Mutating a minibinder against a DUF5348 domain-containing protein

The target was a DUF5348 domain-containing protein from Fusobacteriaceae.

Target sequence: MLDKKYIGFLKELKSLKSSASNLLKSDSGEEFENIKCHEIIGYLKVEIENALHEMELLSKTTLEGKLVLNSQGRFNLDTAQELYFTCGSPIELLIDGEWYRGRVESDGDDYYFYNYESENQTLEEGMKARIRVDRG

Starting binder sequence: MSRLLREMVELVERMSPYDQFILLLKVRRYDRYGGESEESFIARAAENMSEEGAELVREMFRRMREDGPSGQYEYARELEEEIRELLRR

Predicted starting complex, target first:
Amino acid sequence: MLDKKYIGFLKELKSLKSSASNLLKSDSGEEFENIKCHEIIGYLKVEIENALHEMELLSKTTLEGKLVLNSQGRFNLDTAQELYFTCGSPIELLIDGEWYRGRVESDGDDYYFYNYESENQTLEEGMKARIRVDRG
Amino acid sequence: MSRLLREMVELVERMSPYDQFILLLKVRRYDRYGGESEESFIARAAENMSEEGAELVREMFRRMREDGPSGQYEYARELEEEIRELLRR
């Protein structure tokens, strides 16, 4: 679960994003320095949006289960039988006692876990996995 | 270079340098920090780009859908490299 200090920082990032958005609504004008600062703030706004997306995902609750193959050869969690993974689907796997973030991908024949931090791994039934869910 | 990747690069070449860099920032995150849904990716690009850049991004996704969902990770990584090459000029 995400610690309160990070949730608090999320609020600060949202506020800064709003400030950047408001500033960017107006034209920078023709002065070289204003044009360049306008561009820098535009890039910064995108990075803040990306960070917010990832931190908000990590703040969500998890639905944990084991990977199982359905009759169509796609994986789902045994705890969420109506949802199956497609290419690009975010997933977290427990590997050697540690959770890793990644996504489901395909090499054409097999589905694999694209690990954001370490080695990729072929998906197999029985692997412990979890997804982030919107629960109030 | 695959045919789809060449088509993507051709669309990116038509973007302003600013829009190209915005796309680079999105592609880097898509490849490393989780699959943004196509809908979310398109919406975020439109918010941060010129109208012309946003239209080019929508065309990129239309062509990806025509080829199917497989290999989006492969295209994102290769596309990132190509955008970096374009911006180095």

All structures and binding outcomes described here were predicted by computation, not measured.

Trial 1 applied R32P and Y73F to the starting binder, the first reference. R32 in helix 2 had lightly touched target R103 and Y116, and Y73 in helix 5 had grazed target R103 and E105. Predicted binding was greatly reduced. The model could not place the binder reliably, possibly because proline distorted helix 2.

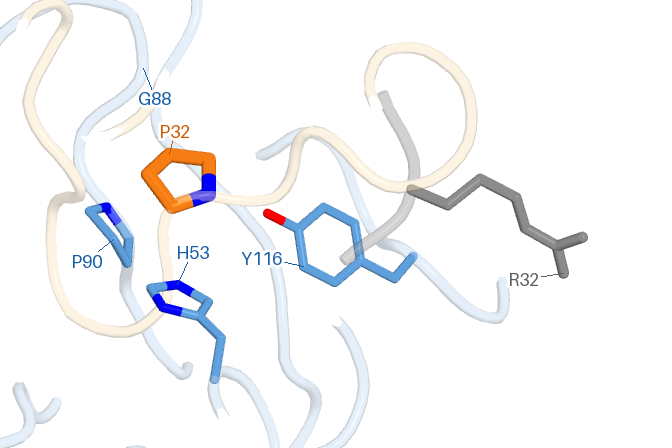
R32P overlaid on the earlier pose near target H53, G88, P90 and Y116, with the old side chain gray, the new one orange and target residues blue. Here and below, any dashes link polar atoms that lie close in one sampled model; the description keeps to bonds found in a majority of the models.

Trial 2 combined F21I and E47K. F21 in helix 2 had rested against target Y43, while the binder's E47 in helix 3 lay near the like-charged target E49. Predicted affinity fell steeply, and no dependable binding arrangement emerged. Removing a repulsion had looked helpful, but the cause of the loss could not be assigned to either mutation.

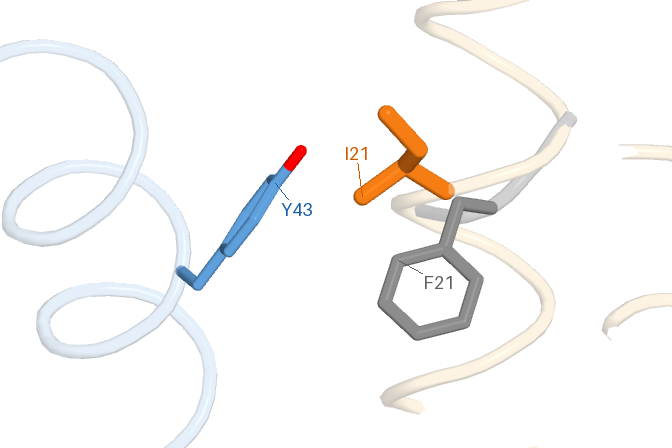
F21I beside target Y43.

Trial 3 made R44Q and N48Y in helix 3. R44 had hydrogen-bonded to target H53, and N48 had bonded to target K45 and E49 while contacting V46. By the model, the variant was far less likely to bind. Its placement became uncertain, suggesting that one or both polar side chains helped anchor the helix.

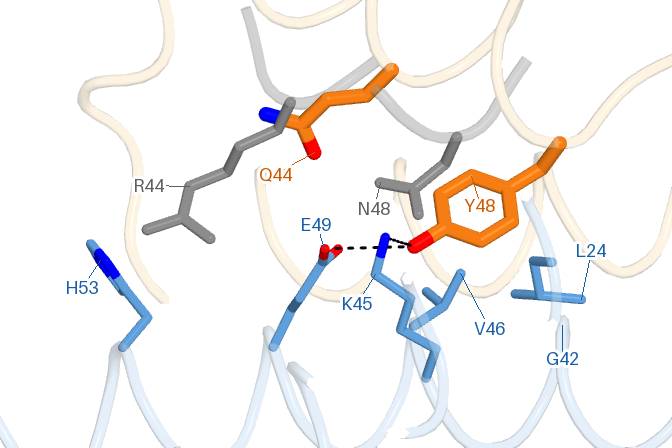
R44Q and N48Y with target K45, V46, E49 and H53.

Trial 4 introduced F21R, at the contact with target Y43, and L86I, at a helix 5 position with no lasting target contact. Predicted binding improved, and this became the reference. R21 still lay against Y43, and binder R29 gained a hydrogen bond to target H53 and a salt bridge to E54. Arginine can stack on an aromatic ring while staying hydrated, which may have suited this site, though its effect was not separated from that of L86I.

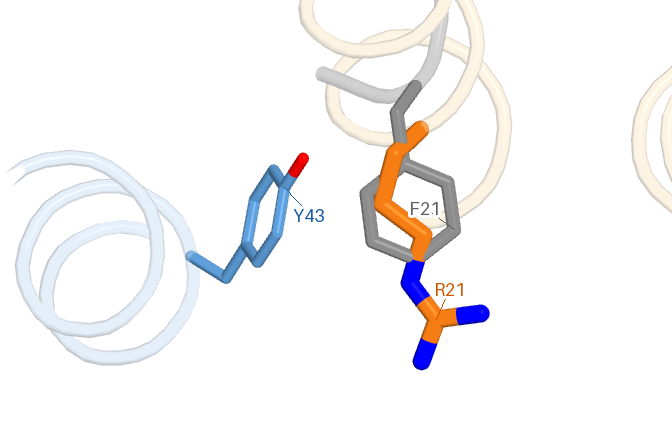
F21R next to target Y43.

Trial 5 paired Y33Q with Y73R. Y33 in helix 2 had leaned on target E54 and R101, and Y73 had skimmed target R103 and E105. The predicted effect was negative. Q33 made only glancing contacts, and binder R44 lost its bond to target H53. R73 met target E105 and binder K26 gained a salt bridge to target E49, but these perhaps could not replace the broad surface of the Y33 ring.

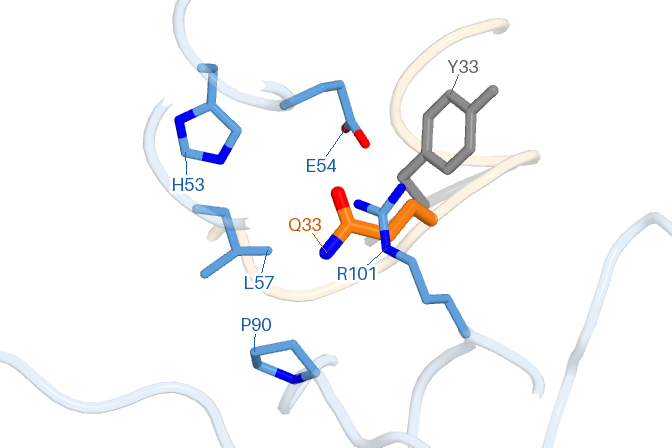
Y33Q among target H53, E54, P90 and R101.

Trial 6 changed two loop residues through S2R and G35F. S2 had no regular partner, while G35 shared a backbone hydrogen bond with target G88. Predicted binding was essentially unchanged, and neither mutation was kept. F35 preserved that bond, which needs no particular side chain. Contacts from binder D31 to target Y116 and binder R44 to target H53 disappeared at no evident net cost.

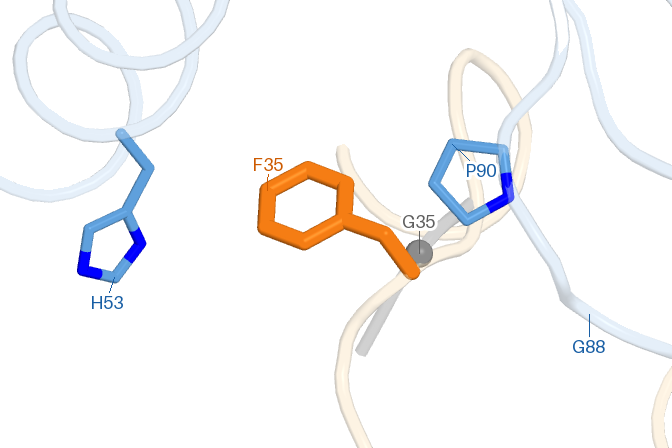
G35F near target H53, G88 and P90.

Trial 7 placed L25F and Y30T in helix 2. L25 had nestled against target Y43, V46 and E47, and Y30 had engaged target R103 through packing and hydrogen bonds. Predicted affinity decreased. Backbone bonds survived at both positions, but F25 lost V46 and T30 lost the other R103 contacts. The ring may have fitted less well than leucine, and threonine probably lacked tyrosine's reach.

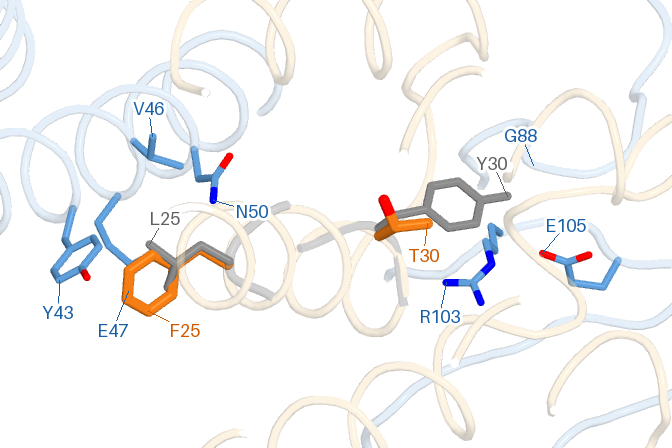
L25F and Y30T with target Y43, V46, E47 and R103.

Trial 8 tested D31P and G34A around the end of helix 2. D31 had made a backbone bond to target R103, bonded to Y114 and contacted Y116; G34 had brushed target G88 and R103. The variant was less likely to bind, by the model. The binder shifted, with P31 making a backbone bond to target Y116 and binder Y30 losing its own to target R103. Both mutations restrict backbone geometry, so either could have reshaped this turn.

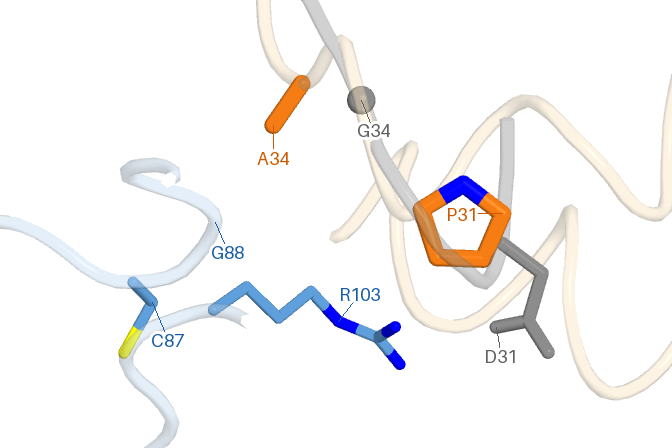
D31P and G34A near target C87, G88 and R103, with the old binder overlaid on the new pose.

Trial 9 joined Y18R to G35F. Y18 in helix 2 had lain against target E39 and Y43, and G35 had held the backbone bond to target G88. Predicted affinity was much lower, with no reliable placement of the binder. Since G35F had been tolerated in trial 6, losing the Y18 ring was the likelier cause.

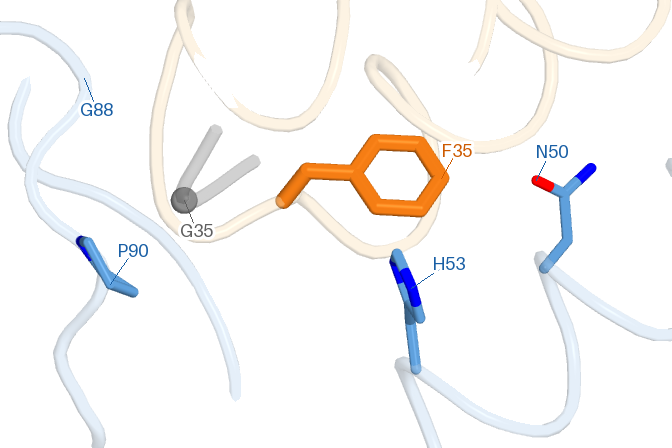
G35F with target N50, H53, G88 and P90.

Trial 10 brought in R21K and R44V, where the arginines had respectively contacted target Y43 and hydrogen-bonded to target H53. The predicted effect was neutral, so the reference stood. K21 kept the Y43 contact, V44 only grazed target E49, and binder E47 gained a salt bridge to target K45. Lysine apparently could stand in for arginine, and the new bridge may have offset the lost bond.

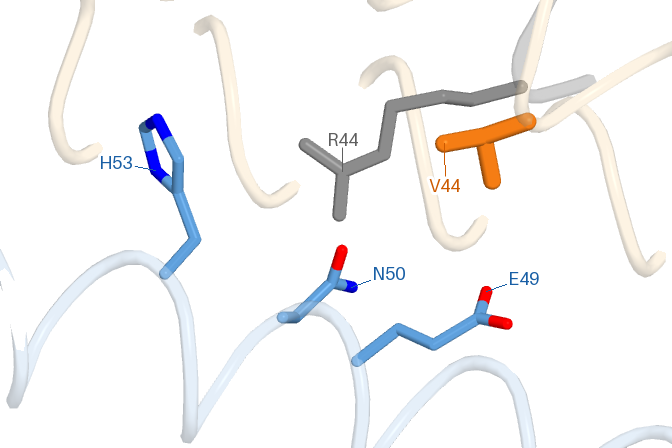
R44V facing target E49, N50 and H53.

Trial 11 altered helix 5 with E74R and E80M. E74 had no persistent contact, and E80 had just reached target Y116. Predicted affinity increased, and both mutations entered the reference. Neither new residue touched the target steadily, so the contacts did not explain the gain. Less negative charge near target E105 was one possibility.

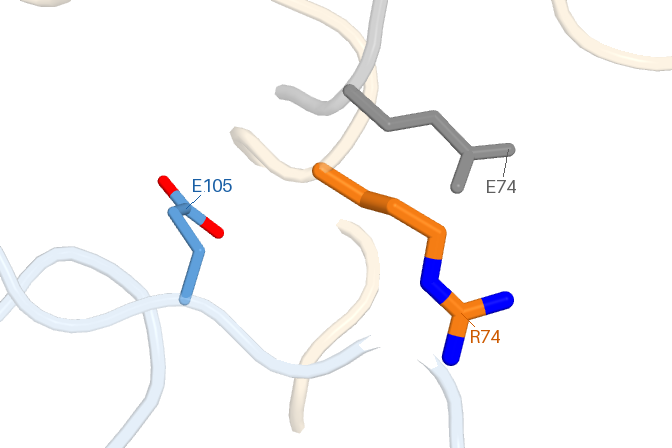
E74R and target E105.

Trial 12 combined S16N, in a loop without stable target contacts, with K26M in helix 2, where lysine had brushed target V46 and N50. The predicted effect was positive, and the variant became the reference. M26 touched V46 only lightly. Binder R32 gained a hydrogen bond to target Y116, and binder R44 exchanged target H53 for a salt bridge to E49 and a hydrogen bond to N50. The benefit may therefore have been indirect.

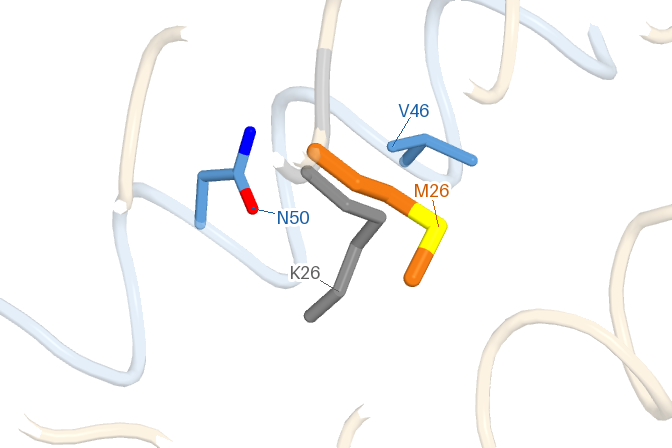
K26M beside target V46 and N50.

Trial 13 made D31S and R32P. D31 had held target R103 by a salt bridge and a backbone bond, and R32 had lain against and bonded to target Y116. Predicted binding was sharply reduced. S31 bonded instead to the backbone of target G88, P32 had no lasting partner, and binder Y33 and G35 lost their contacts. As in trials 1 and 8, a proline here may have disturbed the whole segment.

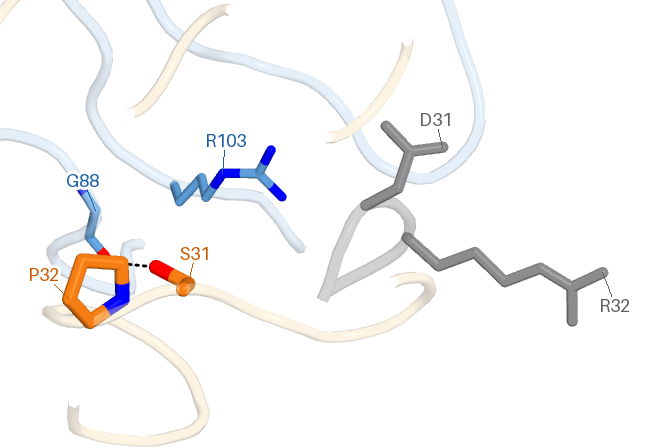
D31S and R32P near target G88 and R103, with the old binder superimposed on the new pose.

Trial 14 tested M26V and R29N. M26 had skimmed target V46, whereas R29 had contacted target N50, hydrogen-bonded to H53 and formed a salt bridge with E54. Predicted affinity was lower. V26 still grazed V46, but N29 retained only N50. A short, neutral side chain probably could not span these partners as arginine had.

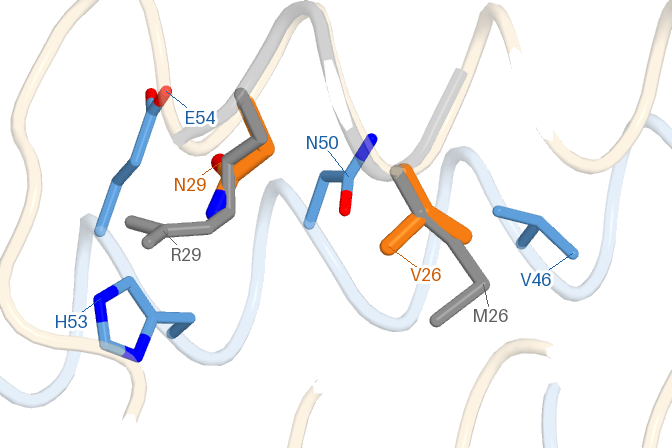
M26V and R29N with target V46, N50, H53 and E54.

Trial 15 paired R29N with Y18R, replacing the same arginine and the tyrosine that lay on target E39 and Y43. By the model, binding became less likely. R18 kept only Y43, and N29 contacted target N50 and hydrogen-bonded to E54 but missed H53. Binder D31 also released target R103. Either mutation could have contributed, although Y18R did not prevent placement this time, so it was probably not the whole story in trial 9.

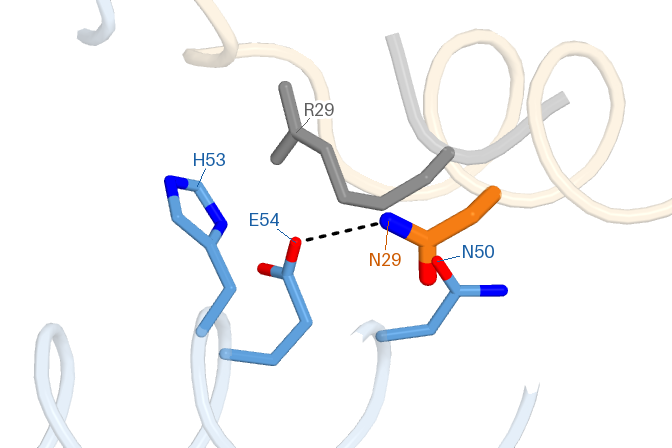
R29N facing target N50, H53 and E54.

Trial 16 introduced R21M and L25W. Both old residues had met target Y43, with L25 also covering target V46 and E47. The predicted effect was strongly negative. M21 stayed on Y43, but W25 lost both Y43 and V46. Together with trial 7, this suggested that aromatic bulk fitted poorly at position 25, though neither trial isolated it.

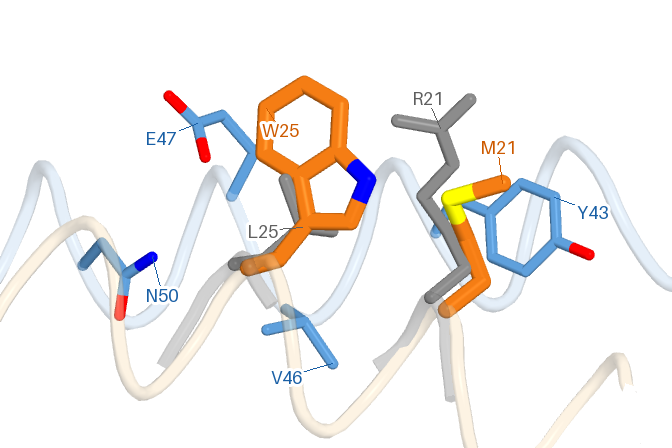
R21M and L25W against target Y43, V46, E47 and N50.

Trial 17 consisted of R44H and R74Y. R44 had bonded to target E49 and N50, and R74 had by now come into faint contact with target E105 and S106. Predicted affinity decreased greatly. H44 made no steady contact, and Y74 only brushed S106. Binder R29 left target E54 for E49 and N50, perhaps filling the vacancy at the expense of its own site.

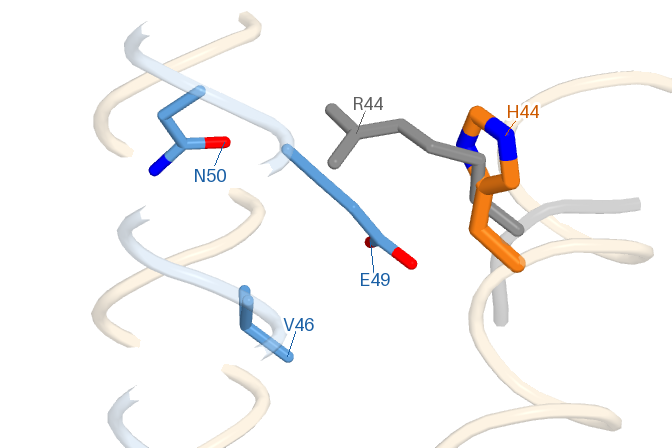
R44H near target V46, E49 and N50.

Trial 18 combined S2E, at a loop position with no regular partner, and R44Q, at the link to target E49 and N50. The variant was much less likely to bind, by the model. Q44 scarcely reached E49, and binder R29, R32 and G35 lost bonds to target E54, Y116 and G88, respectively. Losing arginine was the likelier cause. Valine had been tolerated in trial 10, but alongside R21K and before R44 took up these partners, so its importance seemed to depend on context.

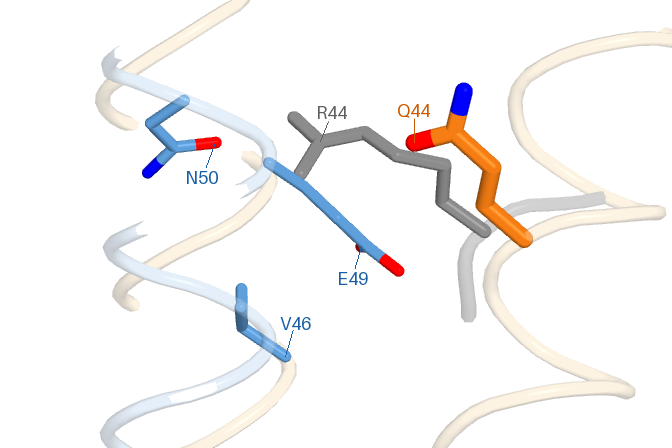
R44Q beside target V46, E49 and N50.

Trial 19 made G35P and N48Y. G35 had bonded to the backbone of target G88, and N48 to target K45 and E49. Predicted binding was reduced by a wide margin. P35 and Y48 remained against those residues, but the hydrogen bonds were gone. Proline lacks a backbone NH and tyrosine cannot reproduce asparagine's compact amide, so packing probably replaced more useful polar interactions.

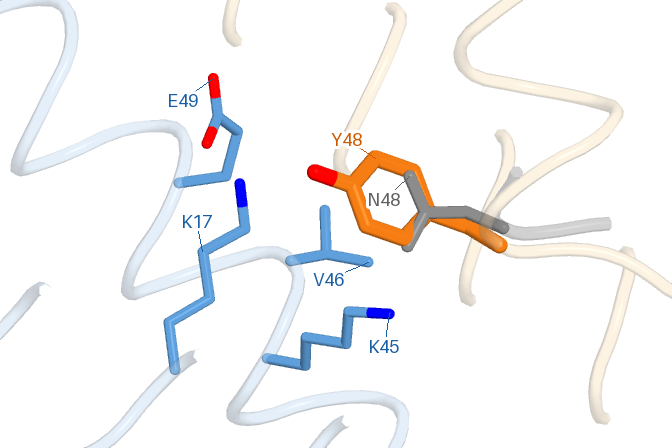
N48Y among target K17, K45, V46 and E49.

The best design came from trial 12 and carried S16N, F21R, K26M, E74R, E80M and L86I. Its predicted affinity was far higher than the starting binder's, and its interface was modelled with confidence.

Final binder sequence: MSRLLREMVELVERMNPYDQRILLLMVRRYDRYGGESEESFIARAAENMSEEGAELVREMFRRMREDGPSGQYRYARELMEEIREILRR

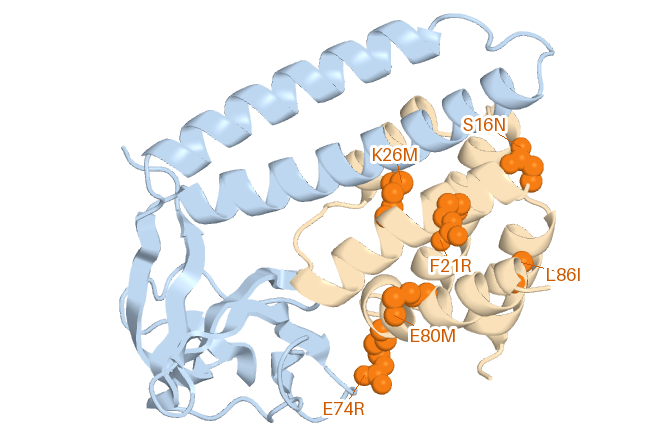
The final complex, with the target pale blue, the binder pale orange and side chains that differ from the start as orange spheres.

The predictions favored an interface carried mainly by binder helix 2, although paired mutations left each residue's share an inference. Y18, I22 and L25 covered the target patch around Y43 and V46, with leucine preferred to aromatic rings at 25 and a long, positive side chain suiting 21. Binder R28, R29 and R44 reached the acidic target residues E47, E54 and E49, respectively, while the small amide of binder N48 linked target K45 and E49.

Around the end of helix 2, the predictions favored tyrosines at 30 and 33, aspartate at 31 for target R103, arginine at 32 for target Y116, and a backbone at 35 able to bond to target G88. They weighed against proline at 31, 32 or 35, arginine at 18, tyrosine at 48, and shorter side chains at 29 or, once it engaged target E49 and N50, at 44.